User: How does a small protein hold on to a site that mixes oily side chains with exposed polar backbone? The target is a STAS/SEC14 domain-containing protein from Hymenobacter, possibly a single domain of it, and the binder is an 81-residue minibinder.

Target: MIPTPPLPLLQLTPRPDLGILMGRWGFQPGPAQLPAAYEELARVGLREKCCFWLQDIRRRTLNDPQTTQWLLTDFFPDMAAQLGARLCVAYLVGPDLHQQIVTGPAFAPIDSYTGQPFVVGFFGDEGEAISWLTAQQEAAHP

Starting binder: GEEEAESLLEVVSDAVKKFRKQFKKKKKKKKDPSAAITITAPLKFKNKGGKSLTFPVSGVISSEEEIESAEEQLIRLLMIL

Computed backbone of the complex, before any changes:
Amino acid sequence: MIPTPPLPLLQLTPRPDLGILMGRWGFQPGPAQLPAAYEELARVGLREKCCFWLQDIRRRTLNDPQTTQWLLTDFFPDMAAQLGARLCVAYLVGPDLHQQIVTGPAFAPIDSYTGQPFVVGFFGDEGEAISWLTAQQEAAHP
Amino acid sequence: GEEEAESLLEVVSDAVKKFRKQFKKKKKKKKDPSAAITITAPLKFKNKGGKSLTFPVSGVISSEEEIESAEEQLIRLLMIL
Repeated sequence: MIPTPPLPLLQLTPRPDLGILMGRWGFQPGPAQLPAAYEELARVGLREKCCFWLQDIRRRTLNDPQTTQWLLTDFFPDMAAQLGARLCVAYLVGPDLHQQIVTGPAFAPIDSYTGQPFVVGFFGDEGEAISWLTAQQEAAHP
Repeated sequence: GEEEAESLLEVVSDAVKKFRKQFKKKKKKKKDPSAAITITAPLKFKNKGGKSLTFPVSGVISSEEEIESAEEQLIRLLMIL
């Protein structure tokens, strides 16, 4: 029997050729692990001076409500302030979840977020997520 | 500072209430009562420092039954971050 090494909670890969910080989440962390994982993401994001993130969460499930609140009201706004730019996060989700998102409520288009510190998008395809982030980069530097 | 954050469930419930209100109002104006309606409502949060943050959400709704499922869908969307 050959043991399979566990997937890392979060593997971060800066892509300076694309101007994107890629994160690959290996599983759903518990509430006690989530702040440290996001602190590591923030540390790398600040080091790389990158406000365009692709986060592969296809192996994740759901967070607790307190973590969602903290991300929306504290973490993402603080990250944007420290970067000095709007934070754009593309979440790569599994096909079933993506279908549910596109047929239901969604975050409004980026133009509706004038004055907001961040915007998120949900994608079932990595190429589409990268294209969306590239479009956000072009909008920030016309 | 003391935490003054609103519960996620209250924020979503308020947004769905506005979806329902807008749906009924816009449905009255439509010539085709079965036509889908685009509805936009704010998610209103306050952080621990008391700063107000507003994130608009939208949905294309054709019936009140779809509004009833919107709360669960929006909660799920918000909890996958």

Advisor: It has to cover the oily patches while giving any buried polar groups hydrogen-bond partners. All structures and binding effects here are computed predictions, with no experimental measurement behind them. Each variant makes its swaps on the current lead, initially the starting binder, and they carry forward only if it takes the lead.

User: Do S58T and M79T leave affinity intact?

Advisor: No, predicted affinity drops. On the binder's second strand, Thr58 forms a backbone hydrogen bond with target Ala108, which serine only grazes. On its second helix, Thr79 keeps methionine's contacts with target Leu62 and Asn63 but not Asp64 or Pro65. Either swap could be responsible.

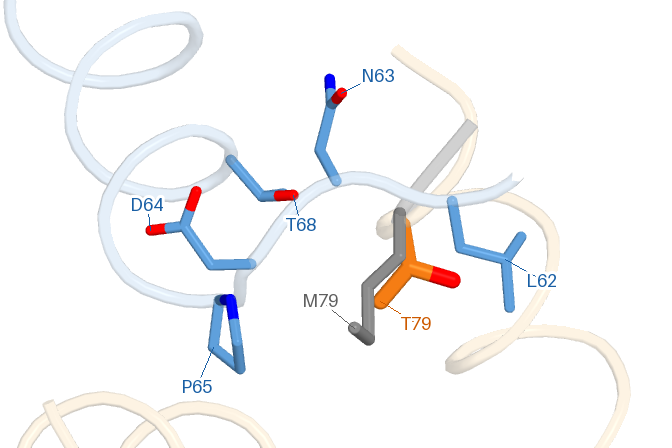
M79T near target Leu62, Asn63 and Pro65, with the old side chain gray, the new one orange and target residues blue. In every panel, a dashed line is a polar contact in that particular model; a bond that most other predictions lack is treated as absent in the text.

User: Does the variant with L8I and L81W show enhanced affinity over the current lead?

Advisor: No, it is predicted to be diminished. Ile8, in the binder's first helix, still meets target Pro65 and Thr68. At the binder's tip, Trp81 adds target Phe76, Phe118 and Val120 but loses leucine's backbone hydrogen bonds to Arg60 and Tyr91. The bulky ring may displace the chain end.

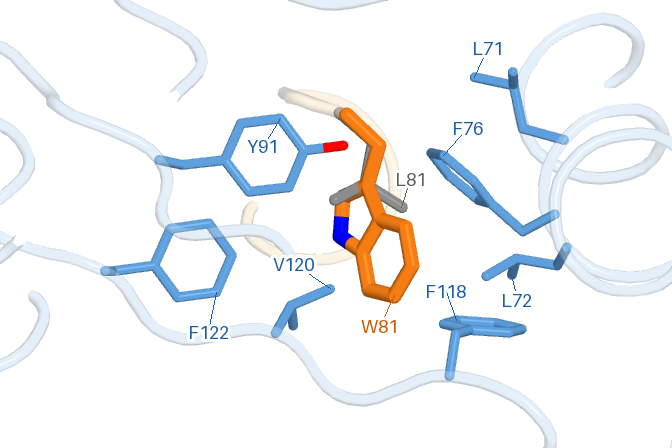
L81W among target Leu72, Phe76, Tyr91 and Phe118.

User: True or false: with R76I and I80L, the binder no longer binds as well.

Advisor: False; it is predicted to bind about as well, and the lead stays. Both swaps sit in the second helix. Ile76 retains target Leu62 but cannot make arginine's hydrogen bond to Gln100. Leu80 keeps isoleucine's oily target partners and adds Ile57, as suits a similarly sized hydrocarbon.

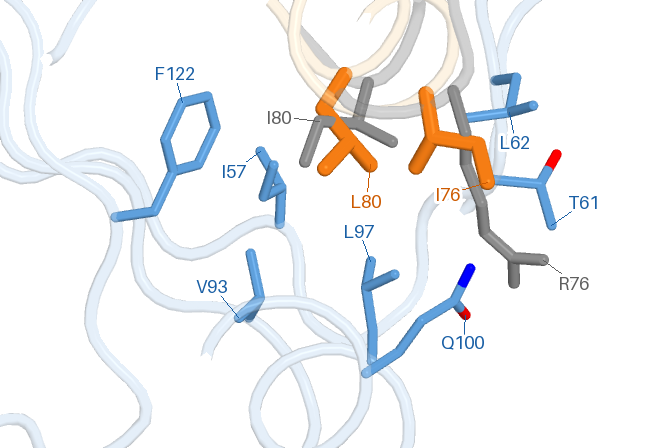
I80L and R76I near target Ile57, Leu62, Leu97 and Gln100.

User: Is affinity intact with N47K and L74M?

Advisor: No, it falls in the prediction. Lys47, on the first strand, rests on target Thr73 as asparagine does, and helical position 74 has no lasting target contact either way. The cause is unclear, though binder Leu81 loses its hydrogen bond to target Tyr91.

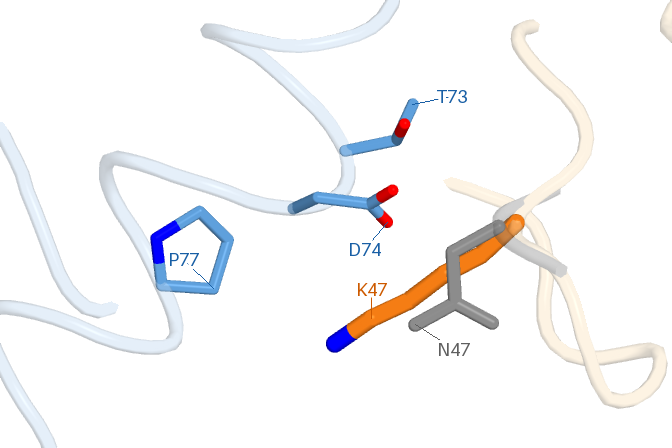
N47K beside target Thr73, Asp74 and Pro77.

User: Do E6T and K48R enhance affinity?

Advisor: No, predicted affinity is probably diminished. Neither original residue holds the target steadily. Thr6 in the first helix now brushes target Gln69, and Arg48 in a loop forms a salt bridge with target Asp74. Exposed charge pairs compete with water, so this one may be worth little.

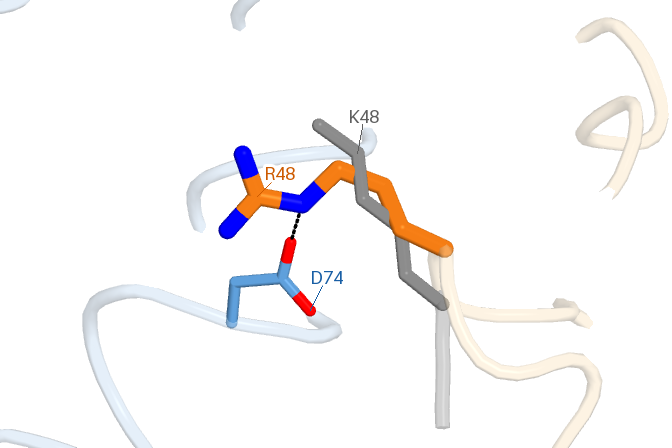
K48R with target Asp74.

User: True or false: L8G with M79E weakens binding.

Advisor: True, it is predicted to bind less well, and no reliable bound arrangement emerges. Binder Leu8 and Met79 both cover target Pro65 in the lead. Glycine removes one side chain and can loosen a helix, while glutamate puts charge in place of the other; either might disturb that patch.

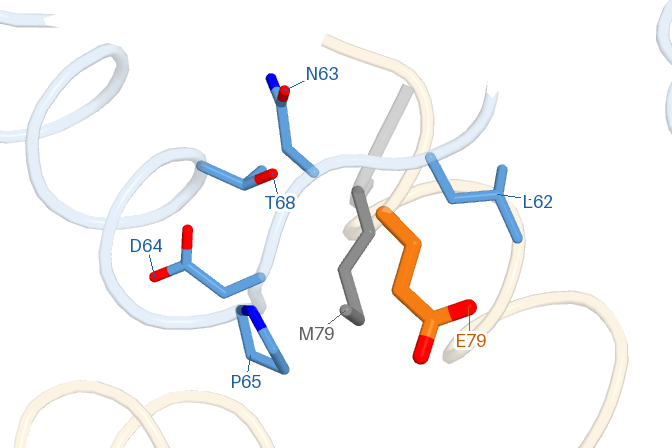
M79E near target Leu62, Asp64 and Pro65.

User: Do L53V and I75F leave affinity intact?

Advisor: No, predicted affinity actually increases greatly, and this variant becomes the current lead. Val53, on the second strand, keeps leucine's contact with target Thr73 and adds Phe118. Helical Phe75 just reaches target Pro65, where isoleucine has no steady contact. Binder Val60 also gains backbone pairing with target Ala106, and binder Thr40 and Glu66 meet target Ile110 and Gly104, respectively. The whole binder may sit better, but neither swap can be credited alone.

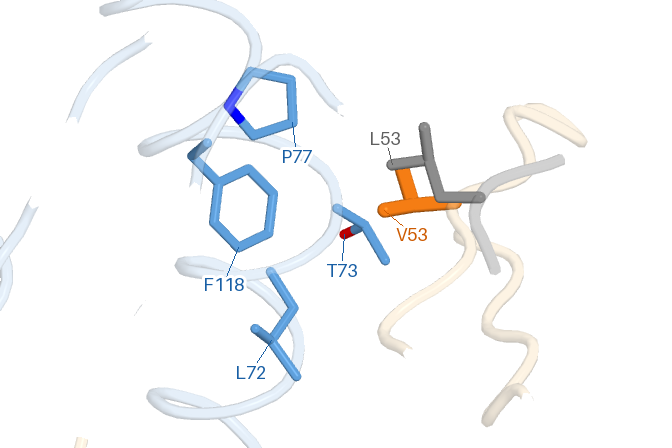
L53V near target Thr73, Pro77 and Phe118.

User: Does the K46P and P56E variant improve on the current lead?

Advisor: No, predicted affinity is greatly diminished. Pro46, on the first strand, loses lysine's backbone hydrogen bond to target Gln69. On the second, Pro56 pairs with target Ile110's backbone and nestles against Tyr113 and Gln116, whereas Glu56 only skims Ile110 and Asp111. Proline's ring may suit the second site while disrupting the first.

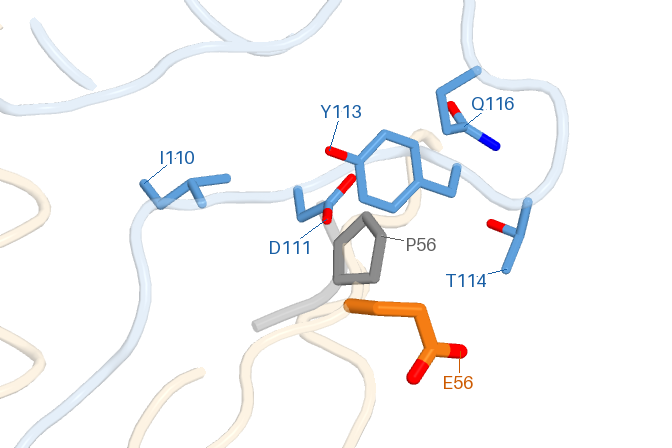
P56E near target Ile110, Asp111 and Tyr113.

User: True or false: F45M with I80A makes a weaker binder.

Advisor: True, far weaker in the prediction. Met45, on the first strand, keeps phenylalanine's contacts with target Leu72 and Thr73 and adds Gln69. Ile80 packs against target Leu97, Ile101 and Phe122, while Ala80 makes only glancing contacts. Alanine plausibly leaves that oily hollow underfilled.

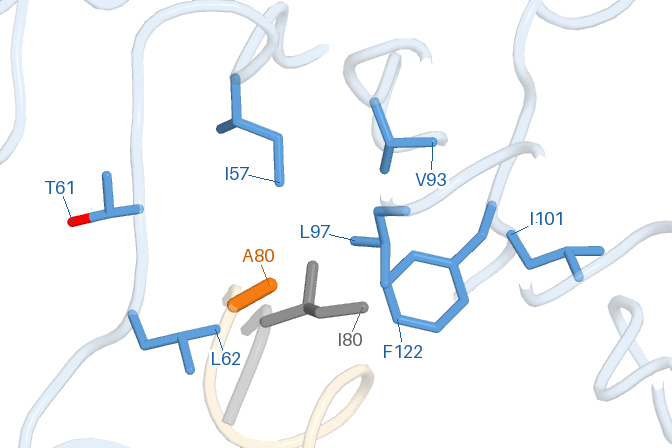
I80A among target Leu97, Ile101 and Phe122.

User: Does affinity survive F45M together with F55I?

Advisor: No, computed affinity drops. Met45 preserves the contacts with target Leu72 and Thr73. On the second strand, Ile55 keeps target Leu72 and Phe118 and adds Ile110, but gives up Pro109 and Val120. It may be too short to span the patch that phenylalanine covers.

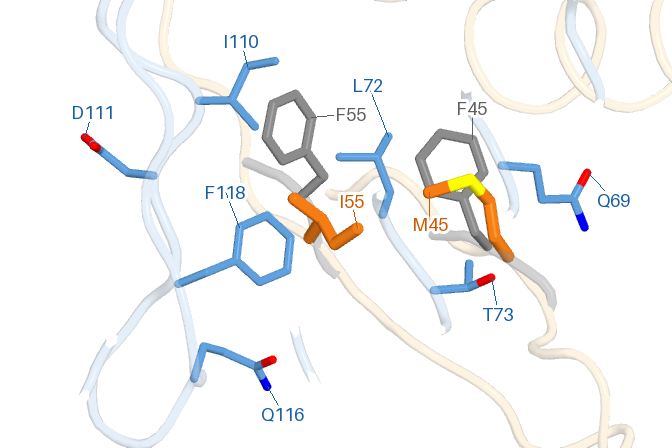
F55I and F45M near target Leu72, Thr73, Ile110 and Phe118.

User: Is affinity enhanced by E3P and E66Q?

Advisor: No, it is predicted to be much lower. Position 3 stays free of steady target contact, though proline could alter the first helix. In the second helix, Glu66 lies against target Gly104 and Pro105, while Gln66 scarcely reaches Pro105. Backbone pairing with target Ala106 and Ile110 also disappears, a wide effect that these local changes don't readily explain.

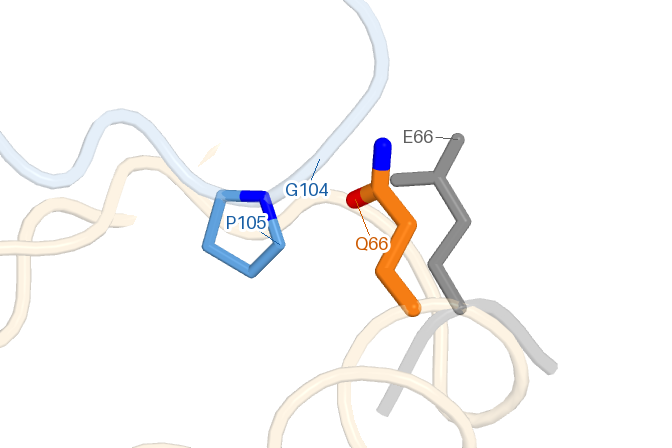
E66Q beside target Gly104 and Pro105.

User: True or false: with L8I and F55M, the binder falls behind the current lead.

Advisor: True, its predicted binding is far weaker. Ile8 keeps leucine's target partners, Pro65 and Thr68. Met55 retains target Phe118 and Val120 but loses Leu72 and Pro109, and binder Pro56 no longer pairs with target Ile110. As with isoleucine, a broad, rigid ring may be what is missing.

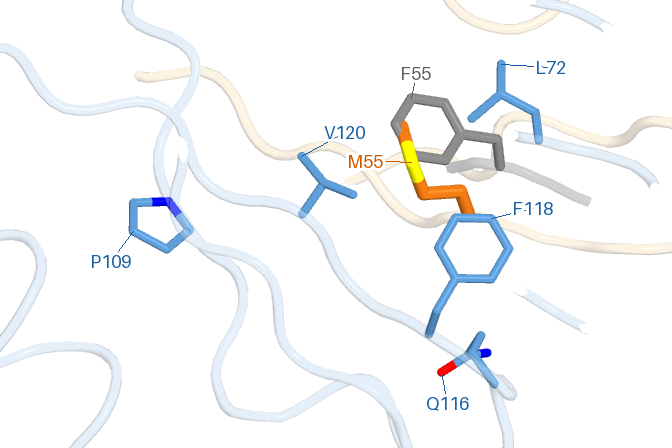
F55M among target Leu72, Pro109, Phe118 and Val120.

User: Do F19L and L77I leave affinity intact?

Advisor: No, modelled affinity drops. Leu19, in the first helix, still touches target Phe107. In the second helix, Leu77 reaches target Ile101, Phe107 and Phe122, but Ile77 keeps only Phe122. Branching closer to the backbone may give the wrong shape despite equal size.

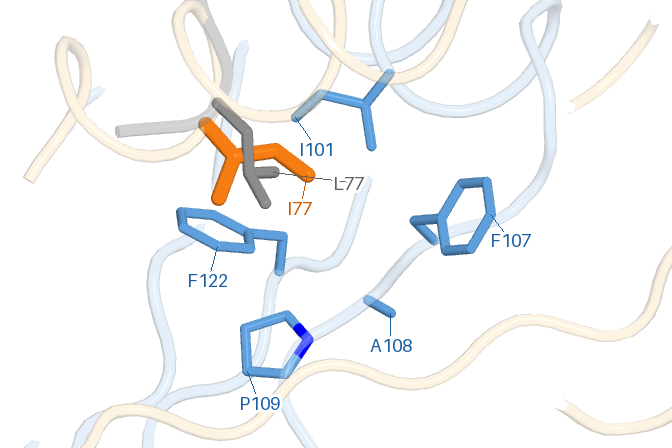
L77I near target Ile101, Phe107 and Phe122.

User: Does the P56I and R76N variant bind more tightly?

Advisor: No, it is predicted to bind much less tightly. Ile56 keeps target Tyr113, but its backbone pairing shifts from Ile110 to Asp111. Asn76 only grazes target Leu62 and Gln100, losing arginine's hydrogen bond. That bond also vanishes in the roughly neutral R76I variant, so suspicion leans toward position 56, without proof.

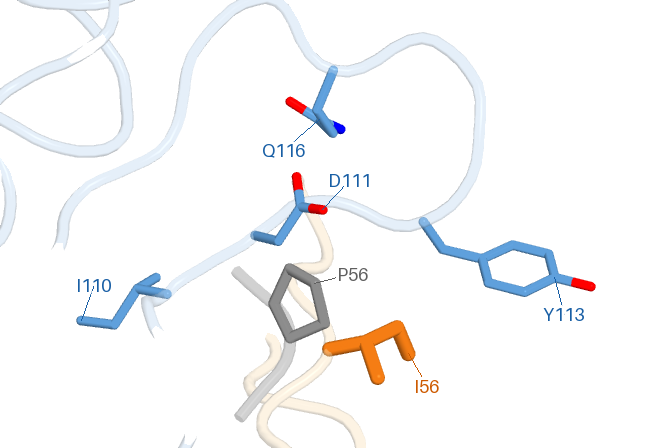
P56I near target Ile110, Asp111 and Tyr113.

User: True or false: V60T with M79T binds less well than the current lead.

Advisor: False; it is predicted to bind better and becomes the current lead. Thr60, on the second strand, keeps valine's backbone pairing with target Ala106. Thr79 keeps the pairing with target Asn63 but sheds methionine's side-chain packing. Meanwhile binder Phe75 settles onto target Pro65, perhaps compensating, and binder Val57 and Leu77 gain target Phe107 and Ala108, respectively. M79T also appears in an earlier, weaker variant, so the partner swap or the surroundings evidently matter.

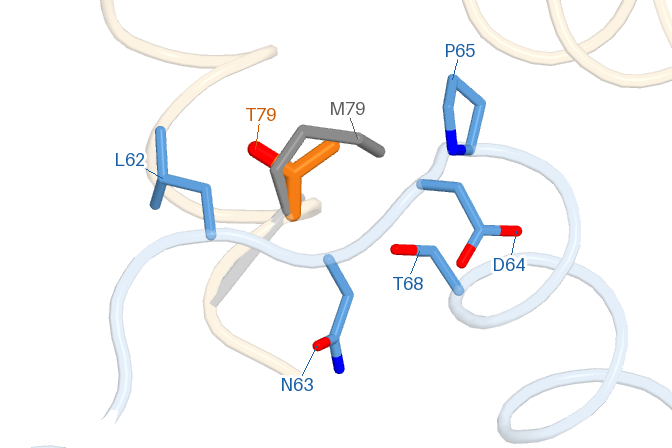
M79T near target Asn63, Pro65 and Thr68.

User: Is affinity preserved with K46R and I80A?

Advisor: No, predicted affinity drops steeply. Position 46 merely trades a glancing touch on target Thr73 for one on Gln69. Ala80 keeps the backbone hydrogen bond to target Arg60 but loses Leu97, Ile101 and Phe122. Both I80A variants fare badly, consistent with a need for hydrophobic bulk here.

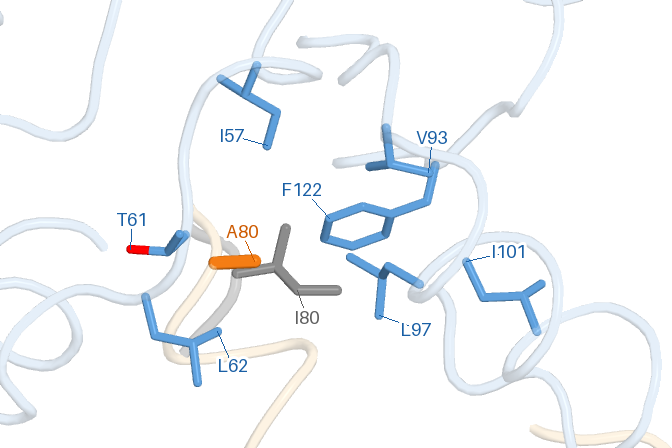
I80A near target Leu62, Leu97, Ile101 and Phe122.

User: Do F45M and S58T enhance affinity?

Advisor: No, it is greatly diminished in the prediction. Met45 still meets target Leu72 and Thr73, and Thr58 still pairs with target Ala108, so the swapped residues' contacts don't explain it. Binder Phe55 does lose target Pro109 and Val120, suggesting that the strands shift.

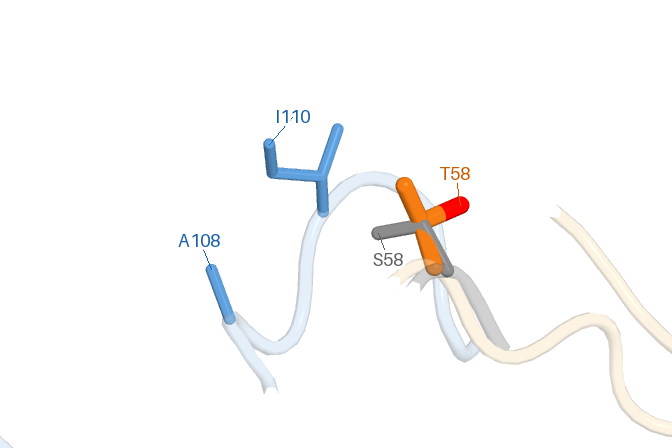
S58T beside target Ala108 and Ile110, with the old binder laid onto the new pose.

User: True or false: E66M with S69L lowers affinity.

Advisor: True, and the predicted loss is large. In the second helix, Met66 keeps target Pro105 but loses Gly104, while Leu69 presses on Pro105, which serine only brushes. Binder Gln73 loses its hydrogen bond to target Thr103's backbone. Extra hydrophobic bulk may sit poorly against this loop.

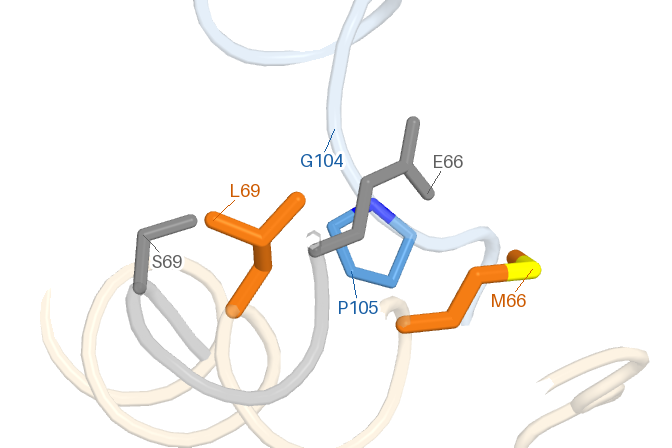
E66M and S69L beside target Gly104 and Pro105.

User: Do F45M and E66Q leave affinity intact?

Advisor: No, predicted affinity falls sharply. Met45 adds target Gln69 to its usual partners, but Gln66 only skims the loop that glutamate rests on. Binder Phe55 again loses target Pro109 and Val120. It loses Val120 in every F45M variant, including the one where it is itself replaced, so Phe45 may help position it.

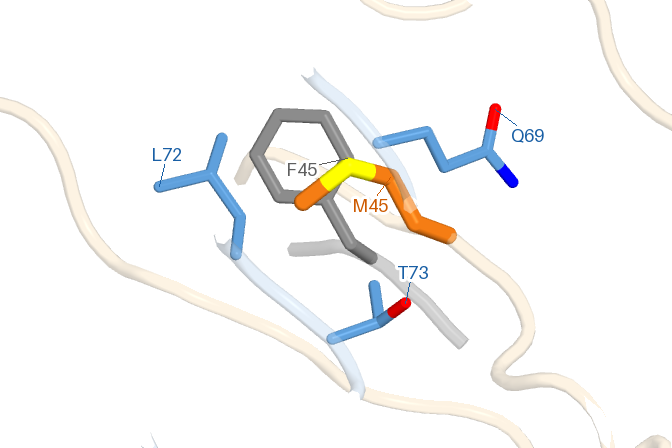
F45M near target Gln69, Leu72 and Thr73.

User: Which design comes out best, and what does this target want from a binder?

Advisor: The best carries L53V, I75F, V60T and M79T. It is predicted to bind far better than the starting binder, with a confidently modelled interface.

Final binder: GEEEAESLLEVVSDAVKKFRKQFKKKKKKKKDPSAAITITAPLKFKNKGGKSVTFPVSGTISSEEEIESAEEQLFRLLTIL

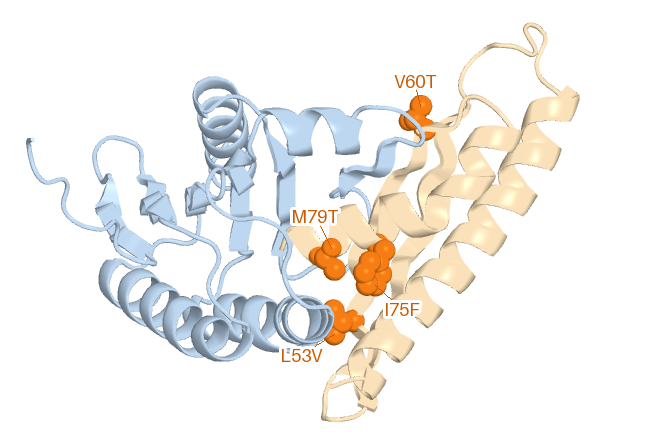
The final complex, with the target pale blue, the binder pale orange and side chains that differ from the start as orange spheres.

The predictions favor a binder strand whose Pro56, Ser58 and Thr60 pair backbone to backbone with target Ile110, Ala108 and Ala106. Beside it, they favor aromatic rings: binder Phe45 over target Leu72 and Thr73, and binder Phe55 across target Leu72, Pro109, Phe118 and Val120.

They also favor medium-sized hydrocarbons at the binder's end: Leu77, isoleucine or perhaps leucine at 80, and Leu81, all gathered around target Phe122. The backbone of binder residues 78 to 81 supplies hydrogen bonds to target Tyr38, Arg60, Asn63 and Thr68. Binder Leu8 and Phe75 cover target Pro65, while binder Glu66 and Gln73 give the target loop around Pro105 polar partners. Val53 and Thr79 belong to the favored combination, though their separate worth is unknown.

Because every variant pairs two swaps, the cautions are inferences. The predictions discourage shrinking position 80, enlarging 81, replacing the rings at 45, 55 or 56, and changing Glu66. An added salt bridge or oily contact is no guarantee of improvement; the favored designs keep the strand paired and the binder's tip seated.